Designing a minibinder for a Trichomonas vaginalis ubiquitin-conjugating enzyme

The binder covers a surface near the start of the target's chain, made up of the first helix, a nearby strand and the adjoining loops. The target is a ubiquitin-conjugating enzyme family protein from Trichomonas vaginalis, and the binder is a helical miniprotein of 94 residues. All structures and binding effects here are computed predictions, not experimental measurements.

Target sequence: MNAKRIQMEFKSLNEKSPGRATAEFVEDNINNWNISFPGPAGTPYEGFRIKLHLTLPAKYPHQAPDVRFSPPIFHPNVDENGDICWGEDHYKASMHILDIVQIIIDMLKNPNIEKVRDMEAGKLYAENRPQFDKIVKQKLASTHSKL

Starting binder: RKLSFFYILIILVRYFRKELEENEDKDDIRDELRDFLRDNLEQFGDDDDDFDTDDTNVSSDDKKEIRRLMRKVVNDNDEDAMYKLAELVKKIRL

Modelled complex:
Amino acid sequence: MNAKRIQMEFKSLNEKSPGRATAEFVEDNINNWNISFPGPAGTPYEGFRIKLHLTLPAKYPHQAPDVRFSPPIFHPNVDENGDICWGEDHYKASMHILDIVQIIIDMLKNPNIEKVRDMEAGKLYAENRPQFDKIVKQKLASTHSKL
Amino acid sequence: RKLSFFYILIILVRYFRKELEENEDKDDIRDELRDFLRDNLEQFGDDDDDFDTDDTNVSSDDKKEIRRLMRKVVNDNDEDAMYKLAELVKKIRL
């Protein structure tokens, strides 16, 4: 529990806005954030507004936030529930939420082939990019708002 | 759209109100809230017009009362003002 840090991080994310990401508190709860950003240019996510739900644990920042895509997306490092393998094993208390968001945006551009959570997505990304892109866009069209 | 100073302030003071209600270590929580309020007051100095620059639904009268109570908490260590501030932010619709 560190209100000054949460205030600073909330302001900083919205001011620096990595990838044009913005955040809001869910139901006035400082521990639950909705974060959204436009899909990165040059990816099949482009043209859609991508959404993350982030939950701060009681021991934040000494324990990493839980972050997921909500709704889920089709991506090698994201499972069917939206759970993300973004590198939480390297989390440090000195990392801010905006750093985690930047890592996730970078992951959308460049999947981590060693941390696959969706085998179909990983295989298509490696072997059939046109079909991978098609499935990404089809799923987004049914679950996300176009920009 | 930039986020409102009063939106963030009110949400965090509500958080502290909940902590004061639920915890036995009230002195530590009051100290943390006072420090938080001091930091937020220092951003604007003595200029009341800085407090009224947000694009928010919070009325000018509520903004002025929030600042008045914050100054009493920070400058006068007024514990009653702290609880009055907590009750005020509970009633404000964001």
């Amino acid at each position: 529990m560190n209100a000054k840090r949460i205030q600073m991080e909330f302001k900083s994310l919205n001011e620096k806005s990595p990838g044009r990401a913005t955040a809001e508190f869910v139901e006035d709860n400082i521990n639950n954030w909705n974060i959204s950003f436009p899909g990165p240019a040059g990816t099949p996510y482009e043209g859609f507004r991508i959404k993350l739900h982030l939950t701060l644990p009681a021991k934040y920042p000494h324990q990493a936030p839980d972050v997921r895509f909500s709704p889920p997306i089709f991506h090698p490092n994201v499972d069917e529930n939206g759970d993300i393998c973004w590198g939480e094993d390297h989390y440090k208390a000195s990392m801010h939420i905006l750093d985690i968001v930047q890592i996730i945006i970078d992951m959308l551009k460049n999947p981590n082939i060693e941390k696959v959570r969706d085998m179909e997505a990983g295989k298509l990304y490696a072997e059939n990019r046109p079909q991978f892109d098609k499935i990404v866009k089809q799923k987004l069209a049914s679950t996300h708002s176009k920009l | 759209r930039k986020l409102s100073f009063f939106y963030i302030l009110i949400i965090l003071v509500r958080y502290f109100r909940k902590e004061l209600e639920e915890n036995e270590d009230k002195d530590d929580i009051r100290d943390e809230l006072r420090d938080f309020l001091r930091d937020n007051l220092e951003q604007f100095g003595d200029d009341d017009d800085d407090f009224d620059t947000d694009d928010t639904n919070v009325s000018s009268d509520d903004k002025k009362e929030i600042r008045r109570l914050m100054r009493k908490v920070v400058n006068d260590n007024d514990e009653d003002a702290m609880y009055k501030l907590a009750e005020l932010v509970k009633k404000i619709r964001l």

Each variant is made from, and compared with, the working design, meaning the best one so far. Substitutions are always in the binder.

1. How do phenylalanine in place of Tyr7 and arginine in place of Phe36 look for binding? Very poor; predicted binding deteriorates sharply, and both are dropped. Tyr7, in the binder's first helix, lies against the target's Phe10 and Phe25, while Phe36, in the second helix, rests on the target's Gln7. The variant cannot be placed reliably on the target. Losing a hydroxyl or exchanging a ring for a positive charge could each be responsible.

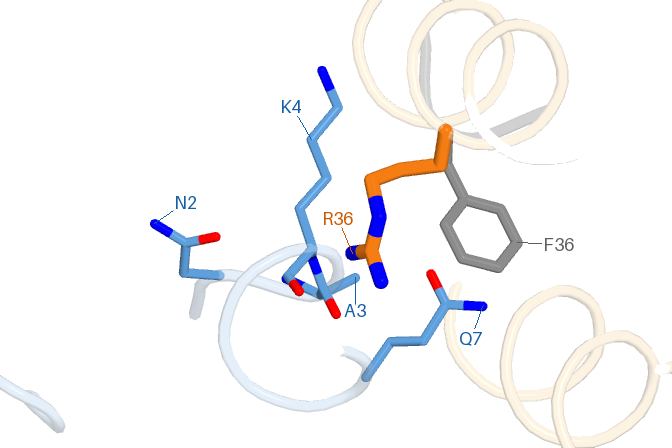
Arginine in place of Phe36, overlaid on the earlier pose near the target's Asn2, Ala3, Lys4 and Gln7, with the old side chain gray, the new one orange and target residues blue. These views use one predicted model apiece and draw its polar contacts as dashes; the discussion ignores those that don't recur across predictions.

2. Would a variant with leucine in place of Tyr15 outcompete the working design for the target? No, it is predicted to lose by a wide margin, so tyrosine stays. Tyr15 reaches from the first helix to the target's Met1 and Ile30, and with leucine no dependable bound arrangement emerges. Although both neighbours are hydrophobic, a short, branched hydrocarbon seems insufficient, perhaps because it lacks reach or a polar tip.

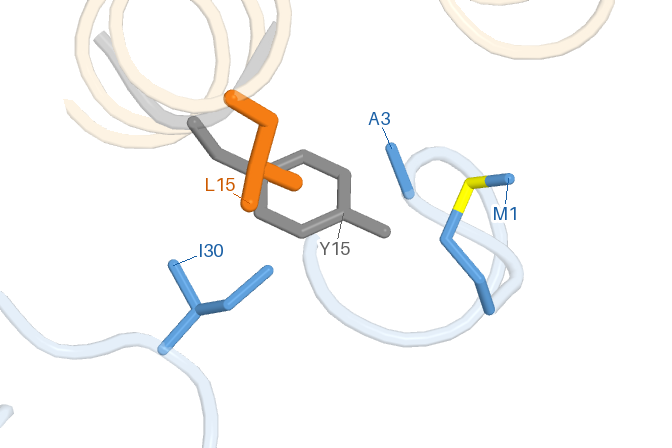
Leucine in place of Tyr15, overlaid on the earlier pose beside the target's Met1, Ala3 and Ile30.

3. With phenylalanine in place of Asp39, does the binder become less sticky toward the target? No, it is predicted to become stickier, and this becomes the working design. Asp39, in the second helix, forms a salt bridge with the target's Lys4. Phenylalanine instead lies against both Lys4 and Met8. The binder's Phe36 also gains the target's Ala3, while Tyr7 loses Phe25. Covering methionine and the hydrocarbon stem of lysine is probably worth more than an exposed charge pair.

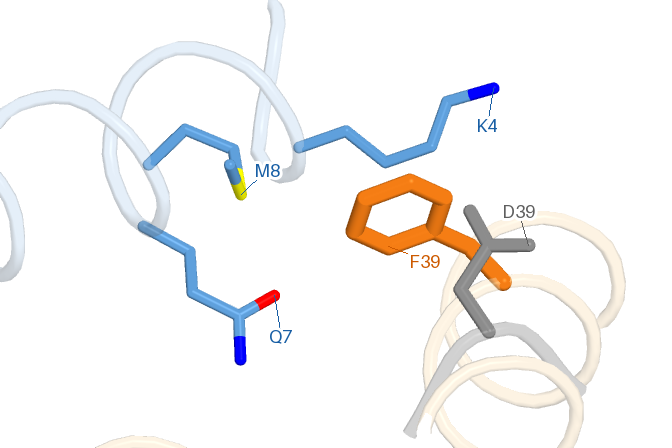
Phenylalanine in place of Asp39, with the target's Lys4, Gln7 and Met8.

4. How does binding look with methionine in place of Ile11 and isoleucine in place of Phe39? Poor; modelled binding deteriorates, and neither is kept. Methionine, in the first helix, meets the same target residues as Ile11, namely Phe25 and Asp28. Isoleucine at 39 holds on to Lys4 but misses Met8. The binder's Phe36 also loses Ala3, and Tyr7 regains Phe25. The shorter reach at 39 is a plausible cause, though the methionine may contribute.

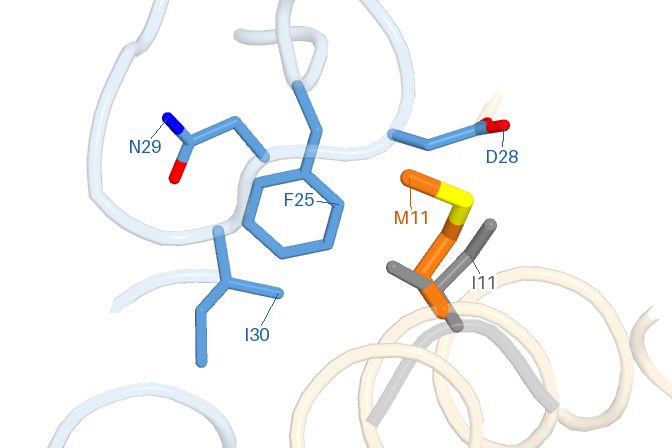
Methionine in place of Ile11, near the target's Phe25, Asp28, Asn29 and Ile30.

5. Would aspartate in place of Phe16, with isoleucine in place of Phe39, let the binder outcompete the working design? No, it is expected to fall far behind, and the pair is discarded. Phe16, in the first helix, covers the target's Met1 and Ala3, and Phe39 covers Lys4 and Met8. Without these rings the model finds no convincing complex. A charge may be unwelcome on the nonpolar patch at 16, but its effect cannot be separated from that of the isoleucine.

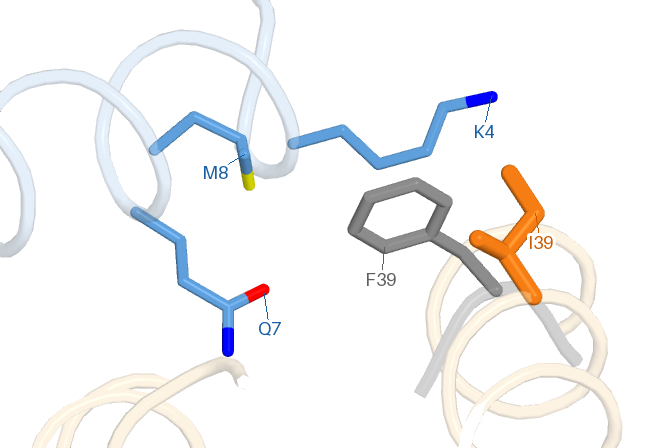
Isoleucine in place of Phe39, overlaid on the earlier pose by the target's Lys4, Gln7 and Met8.

6. Does valine in place of Ile8 make the binder less sticky? No, it is predicted to be about equally sticky, and isoleucine remains. From the first helix, Ile8 touches the target's Gln7, Phe10 and Lys11. Valine, a carbon shorter, keeps Gln7 and Phe10 but gives up Lys11, while the binder's Tyr7 recovers Phe25. The contact with Lys11 appears dispensable.

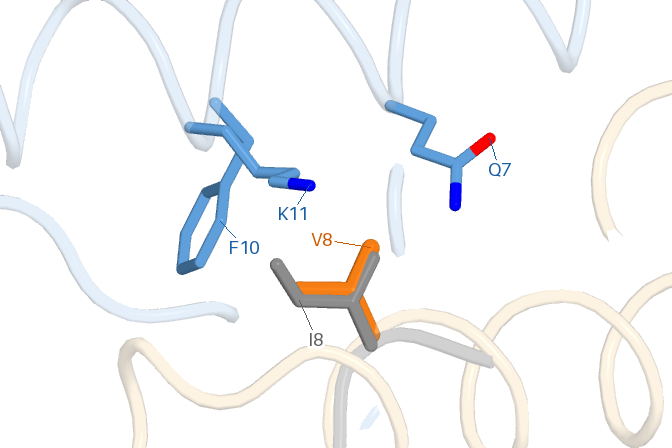
Valine in place of Ile8, with the target's Gln7, Phe10 and Lys11.

7. How does tyrosine in place of Leu3 look for binding? Promising; computed binding improves, and the substitution is carried forward. Leu3 sits in the binder's opening loop and touches only the target's Asn14. Tyrosine keeps that contact and extends to Phe10 and Glu15, and the binder's Tyr7 again meets Phe25. A ring with a hydroxyl plausibly suits this mixture of aromatic and polar neighbours.

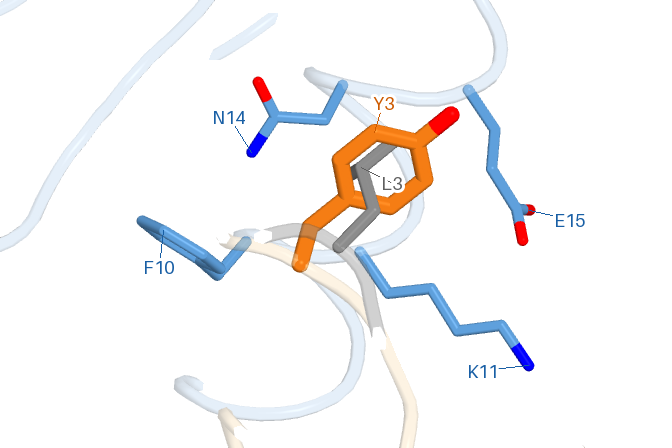
Tyrosine in place of Leu3, among the target's Phe10, Lys11, Asn14 and Glu15.

8. Would a variant with phenylalanine in place of Leu12 and glutamine in place of Tyr15 outcompete the working design? Yes, the prediction is that it would, and both are adopted. Leu12, in the first helix, contacts the target's Ala3, Gln7 and Ile30. Phenylalanine adds Ile6 and Phe25, while glutamine preserves tyrosine's contacts with Met1 and Ile30. Nearby, the binder's Tyr3 trades Asn14 and Glu15 for Glu24, Tyr7 leaves Phe10 and hydrogen-bonds to Asp28, and Ile11 gains Ile30. Better filling of the hydrophobic patch is an attractive explanation, but the credit belongs to the pair.

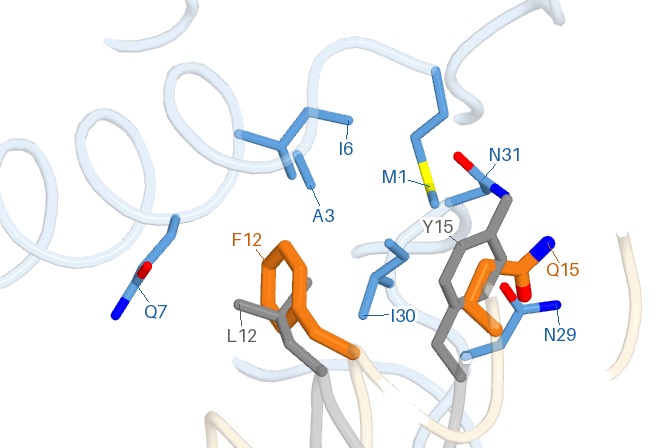
Phenylalanine in place of Leu12 and glutamine in place of Tyr15, near the target's Met1, Ala3, Ile6, Gln7 and Ile30.

9. With methionine in place of Gln15, does the binder become less sticky? Yes, less sticky in the model, so glutamine stays. Both side chains touch the target's Met1 and Ile30, although the binder's Ile11 now loses Ile30. The contacts explain little beyond that. Since leucine fares badly against tyrosine and methionine trails glutamine, this position may prefer a polar end.

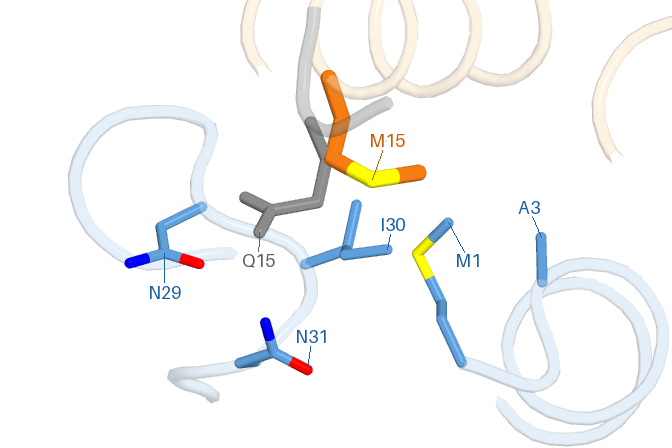
Methionine in place of Gln15, near the target's Met1, Ala3, Asn29, Ile30 and Asn31.

10. How does threonine in place of Tyr3 look for binding? Unremarkable, with predicted binding essentially unchanged, and tyrosine is retained. Tyr3 now lies against the target's Phe10 and Glu24, and threonine keeps only Phe10. Leucine, which fares worse than tyrosine in the earlier comparison, does not reach Phe10, so that contact may matter more than the ring itself.

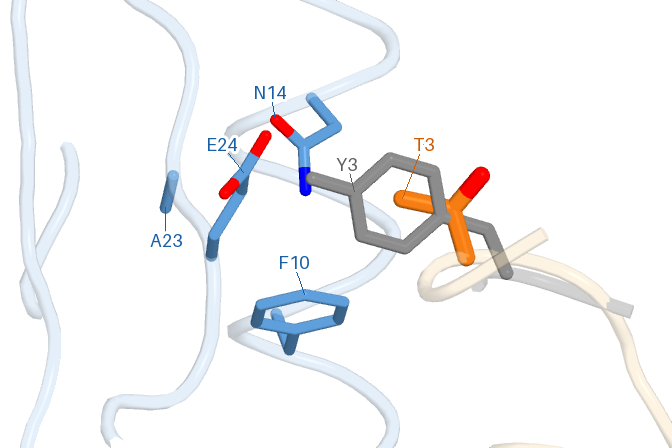
Threonine in place of Tyr3, with the target's Phe10, Asn14, Ala23 and Glu24.

11. Would histidine in place of Tyr3, alanine in place of Tyr7 and glutamate in place of Ile11 outcompete the working design? No, this variant is predicted to lose heavily and is set aside. It has no trustworthy position on the target. Alanine cannot make Tyr7's hydrogen bond to the target's Asp28, and glutamate puts a negative charge where Ile11 meets Phe25, Asp28 and Ile30. Either could be costly, as could disturbing Tyr3's contacts with Phe10 and Glu24.

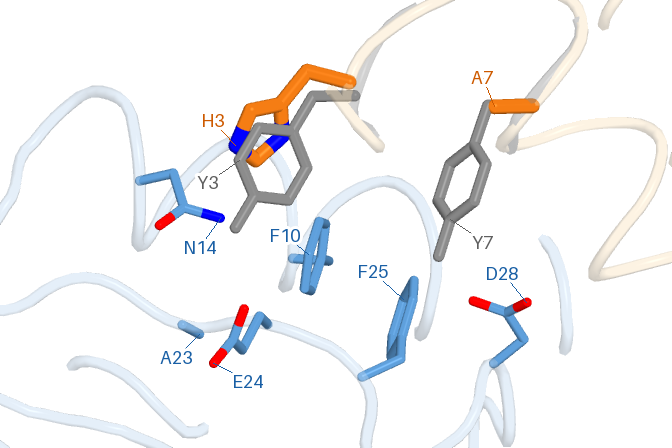
Histidine in place of Tyr3 and alanine in place of Tyr7, overlaid on the earlier pose near the target's Phe10, Glu24, Phe25 and Asp28.

12. Do lysine in place of Glu21 and alanine in place of Lys90 make the binder less sticky? No, computed stickiness is about the same, and the working design stands. These positions, in the first and fifth helices, have no lasting contact with the target before or after, which probably explains why changing their charges does so little.

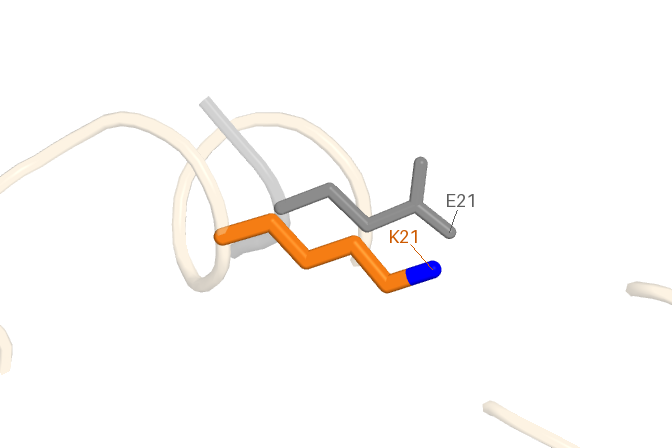
Lysine in place of Glu21, with no target residue close enough to be drawn.

13. How does binding look with histidine in place of Tyr7, histidine in place of Phe16 and aspartate in place of Glu32? Promising; predicted binding improves, and all three enter the working design. His7 preserves the hydrogen bond to the target's Asp28 with less surrounding contact, and His16 keeps Met1 but loses Ala3. In the second helix, Glu32 hydrogen-bonds to the backbone of the target's Met1, whereas Asp32 touches Asn2 and bonds to the backbone of Ala3. The shorter acid may fit the start of the target's helix well, where backbone NH groups are typically free, but no substitution can be singled out.

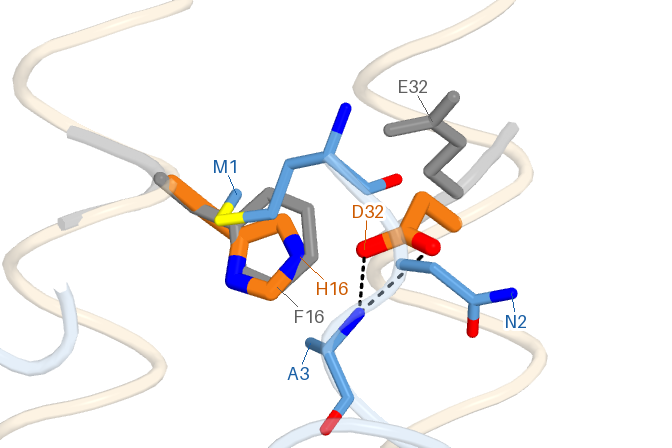
Aspartate in place of Glu32 and histidine in place of Phe16, beside the target's Met1, Asn2 and Ala3.

14. Would a variant with arginine in place of Lys2, asparagine in place of Phe36 and threonine in place of Asn40 outcompete the working design? No, it is expected to lose badly, and none is kept. In the opening loop, Lys2 forms a salt bridge with the target's Glu24, while arginine finds no stable partner. Asn36 still touches Ala3, but replaces the ring's contact with Gln7 by a hydrogen bond. Thr40, like Asn40, hydrogen-bonds to Gln7. The added bond apparently cannot offset the lost salt bridge, the lost aromatic surface or both.

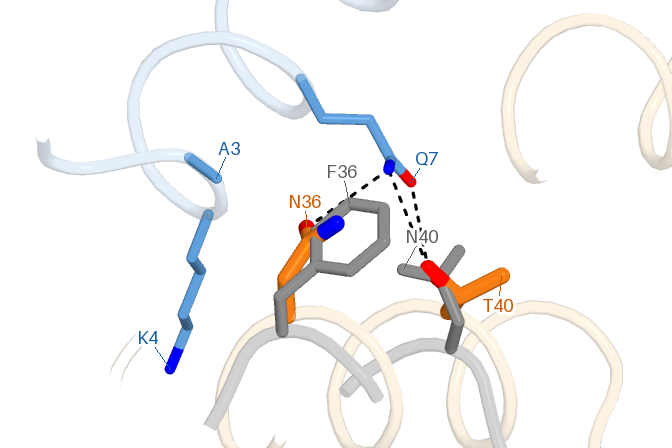
Asparagine in place of Phe36 and threonine in place of Asn40, with the target's Ala3, Lys4 and Gln7.

15. With glutamate in place of Asp32 and aspartate in place of Phe39, does the binder become less sticky? Yes, far less sticky by prediction, so these returns to the starting residues are rejected. Asp32 engages the target's Asn2 and the backbone of Ala3, and Phe39 now spans Lys4, Gln7 and Met8. The variant yields no credible binding arrangement. This agrees with the earlier benefit of phenylalanine at 39, while leaving the role of position 32 unresolved.

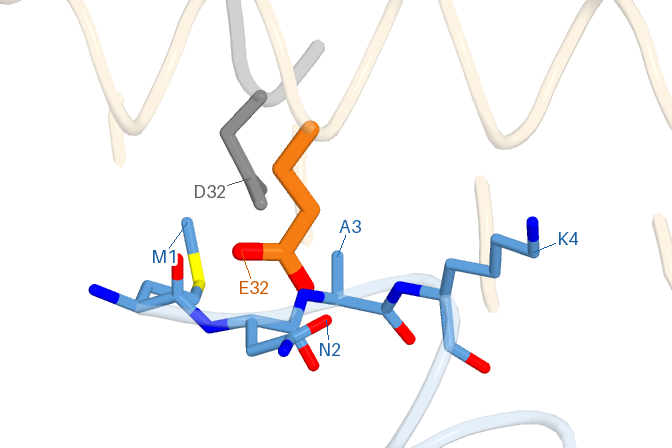
Glutamate in place of Asp32, overlaid on the earlier pose near the target's Met1, Asn2, Ala3 and Lys4.

16. How do tryptophan in place of Gln15, glutamine in place of Glu19 and tyrosine in place of Asp32 look for binding? Very poor; modelled binding deteriorates greatly, and the working design is unchanged. Trp15 keeps the target's Ile30 but loses Met1, and position 19, in the first helix, also lets go of Met1. Tyr32 touches Met1 but abandons Asn2 and the backbone bond to Ala3. A new salt bridge from the binder's Asp35 to the target's Lys4 does not make up the difference. Bulky rings may disrupt the fit around the target's first residues.

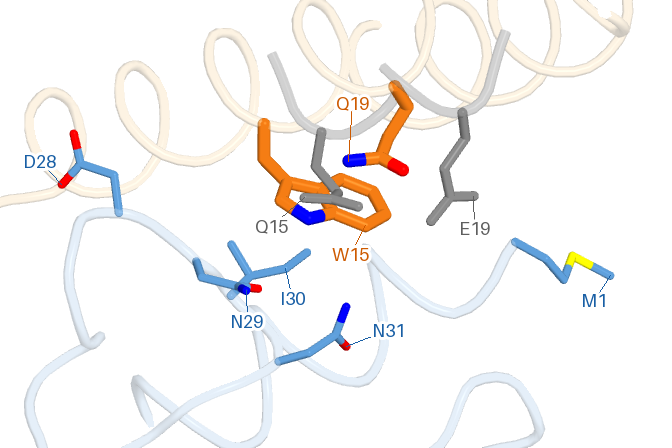
Tryptophan in place of Gln15 and glutamine in place of Glu19, near the target's Met1, Asp28, Asn29, Ile30 and Asn31.

The best design overall is variant 13, which has a confidently modelled interface and is predicted to bind far better than the start. Its new residues are Tyr3, His7, Phe12, Gln15, His16, Asp32 and Phe39.

Final binder: RKYSFFHILIIFVRQHRKELEENEDKDDIRDDLRDFLRFNLEQFGDDDDDFDTDDTNVSSDDKKEIRRLMRKVVNDNDEDAMYKLAELVKKIRL

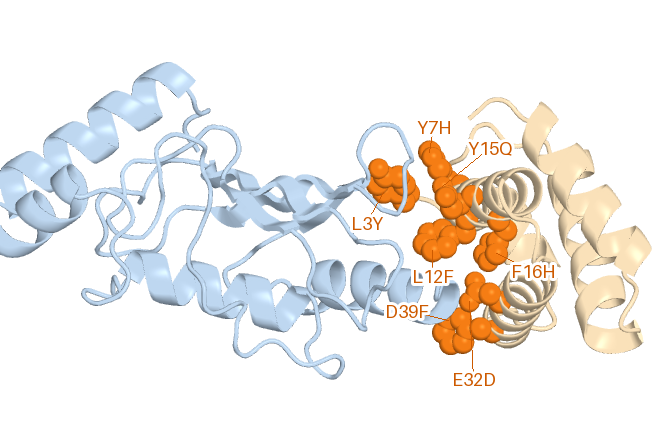
The whole final complex, with the target pale blue, the binder pale orange and the side chains that differ from the start as orange spheres.

The predictions favor a hydrophobic centre, with the binder's Phe12 against the target's Ala3, Ile6, Gln7, Phe25 and Ile30, flanked by isoleucine at 11 and isoleucine or valine at 8. They also favor aromatic rings at binder positions 36 and 39 along the target's first helix, with the clearest evidence for Phe39 over Lys4 and Met8. Position 3 does well with tyrosine or threonine touching the target's Phe10.

Around this centre, the favored design uses polar side chains. The binder's Lys2 pairs with the target's Glu24, His7 bonds to Asp28, Asp32 to the backbone of Ala3, and Asn40 to Gln7. Its Gln15, His16 and Glu19 gather around the target's Met1.

The predictions argue against leucine or methionine at binder position 15 and aspartate at 39. More tentatively, because these substitutions come only in combinations, they discourage isoleucine at 39, acids at 11 or 16, removing the ring at 36, and tryptophan at 15 together with tyrosine at 32.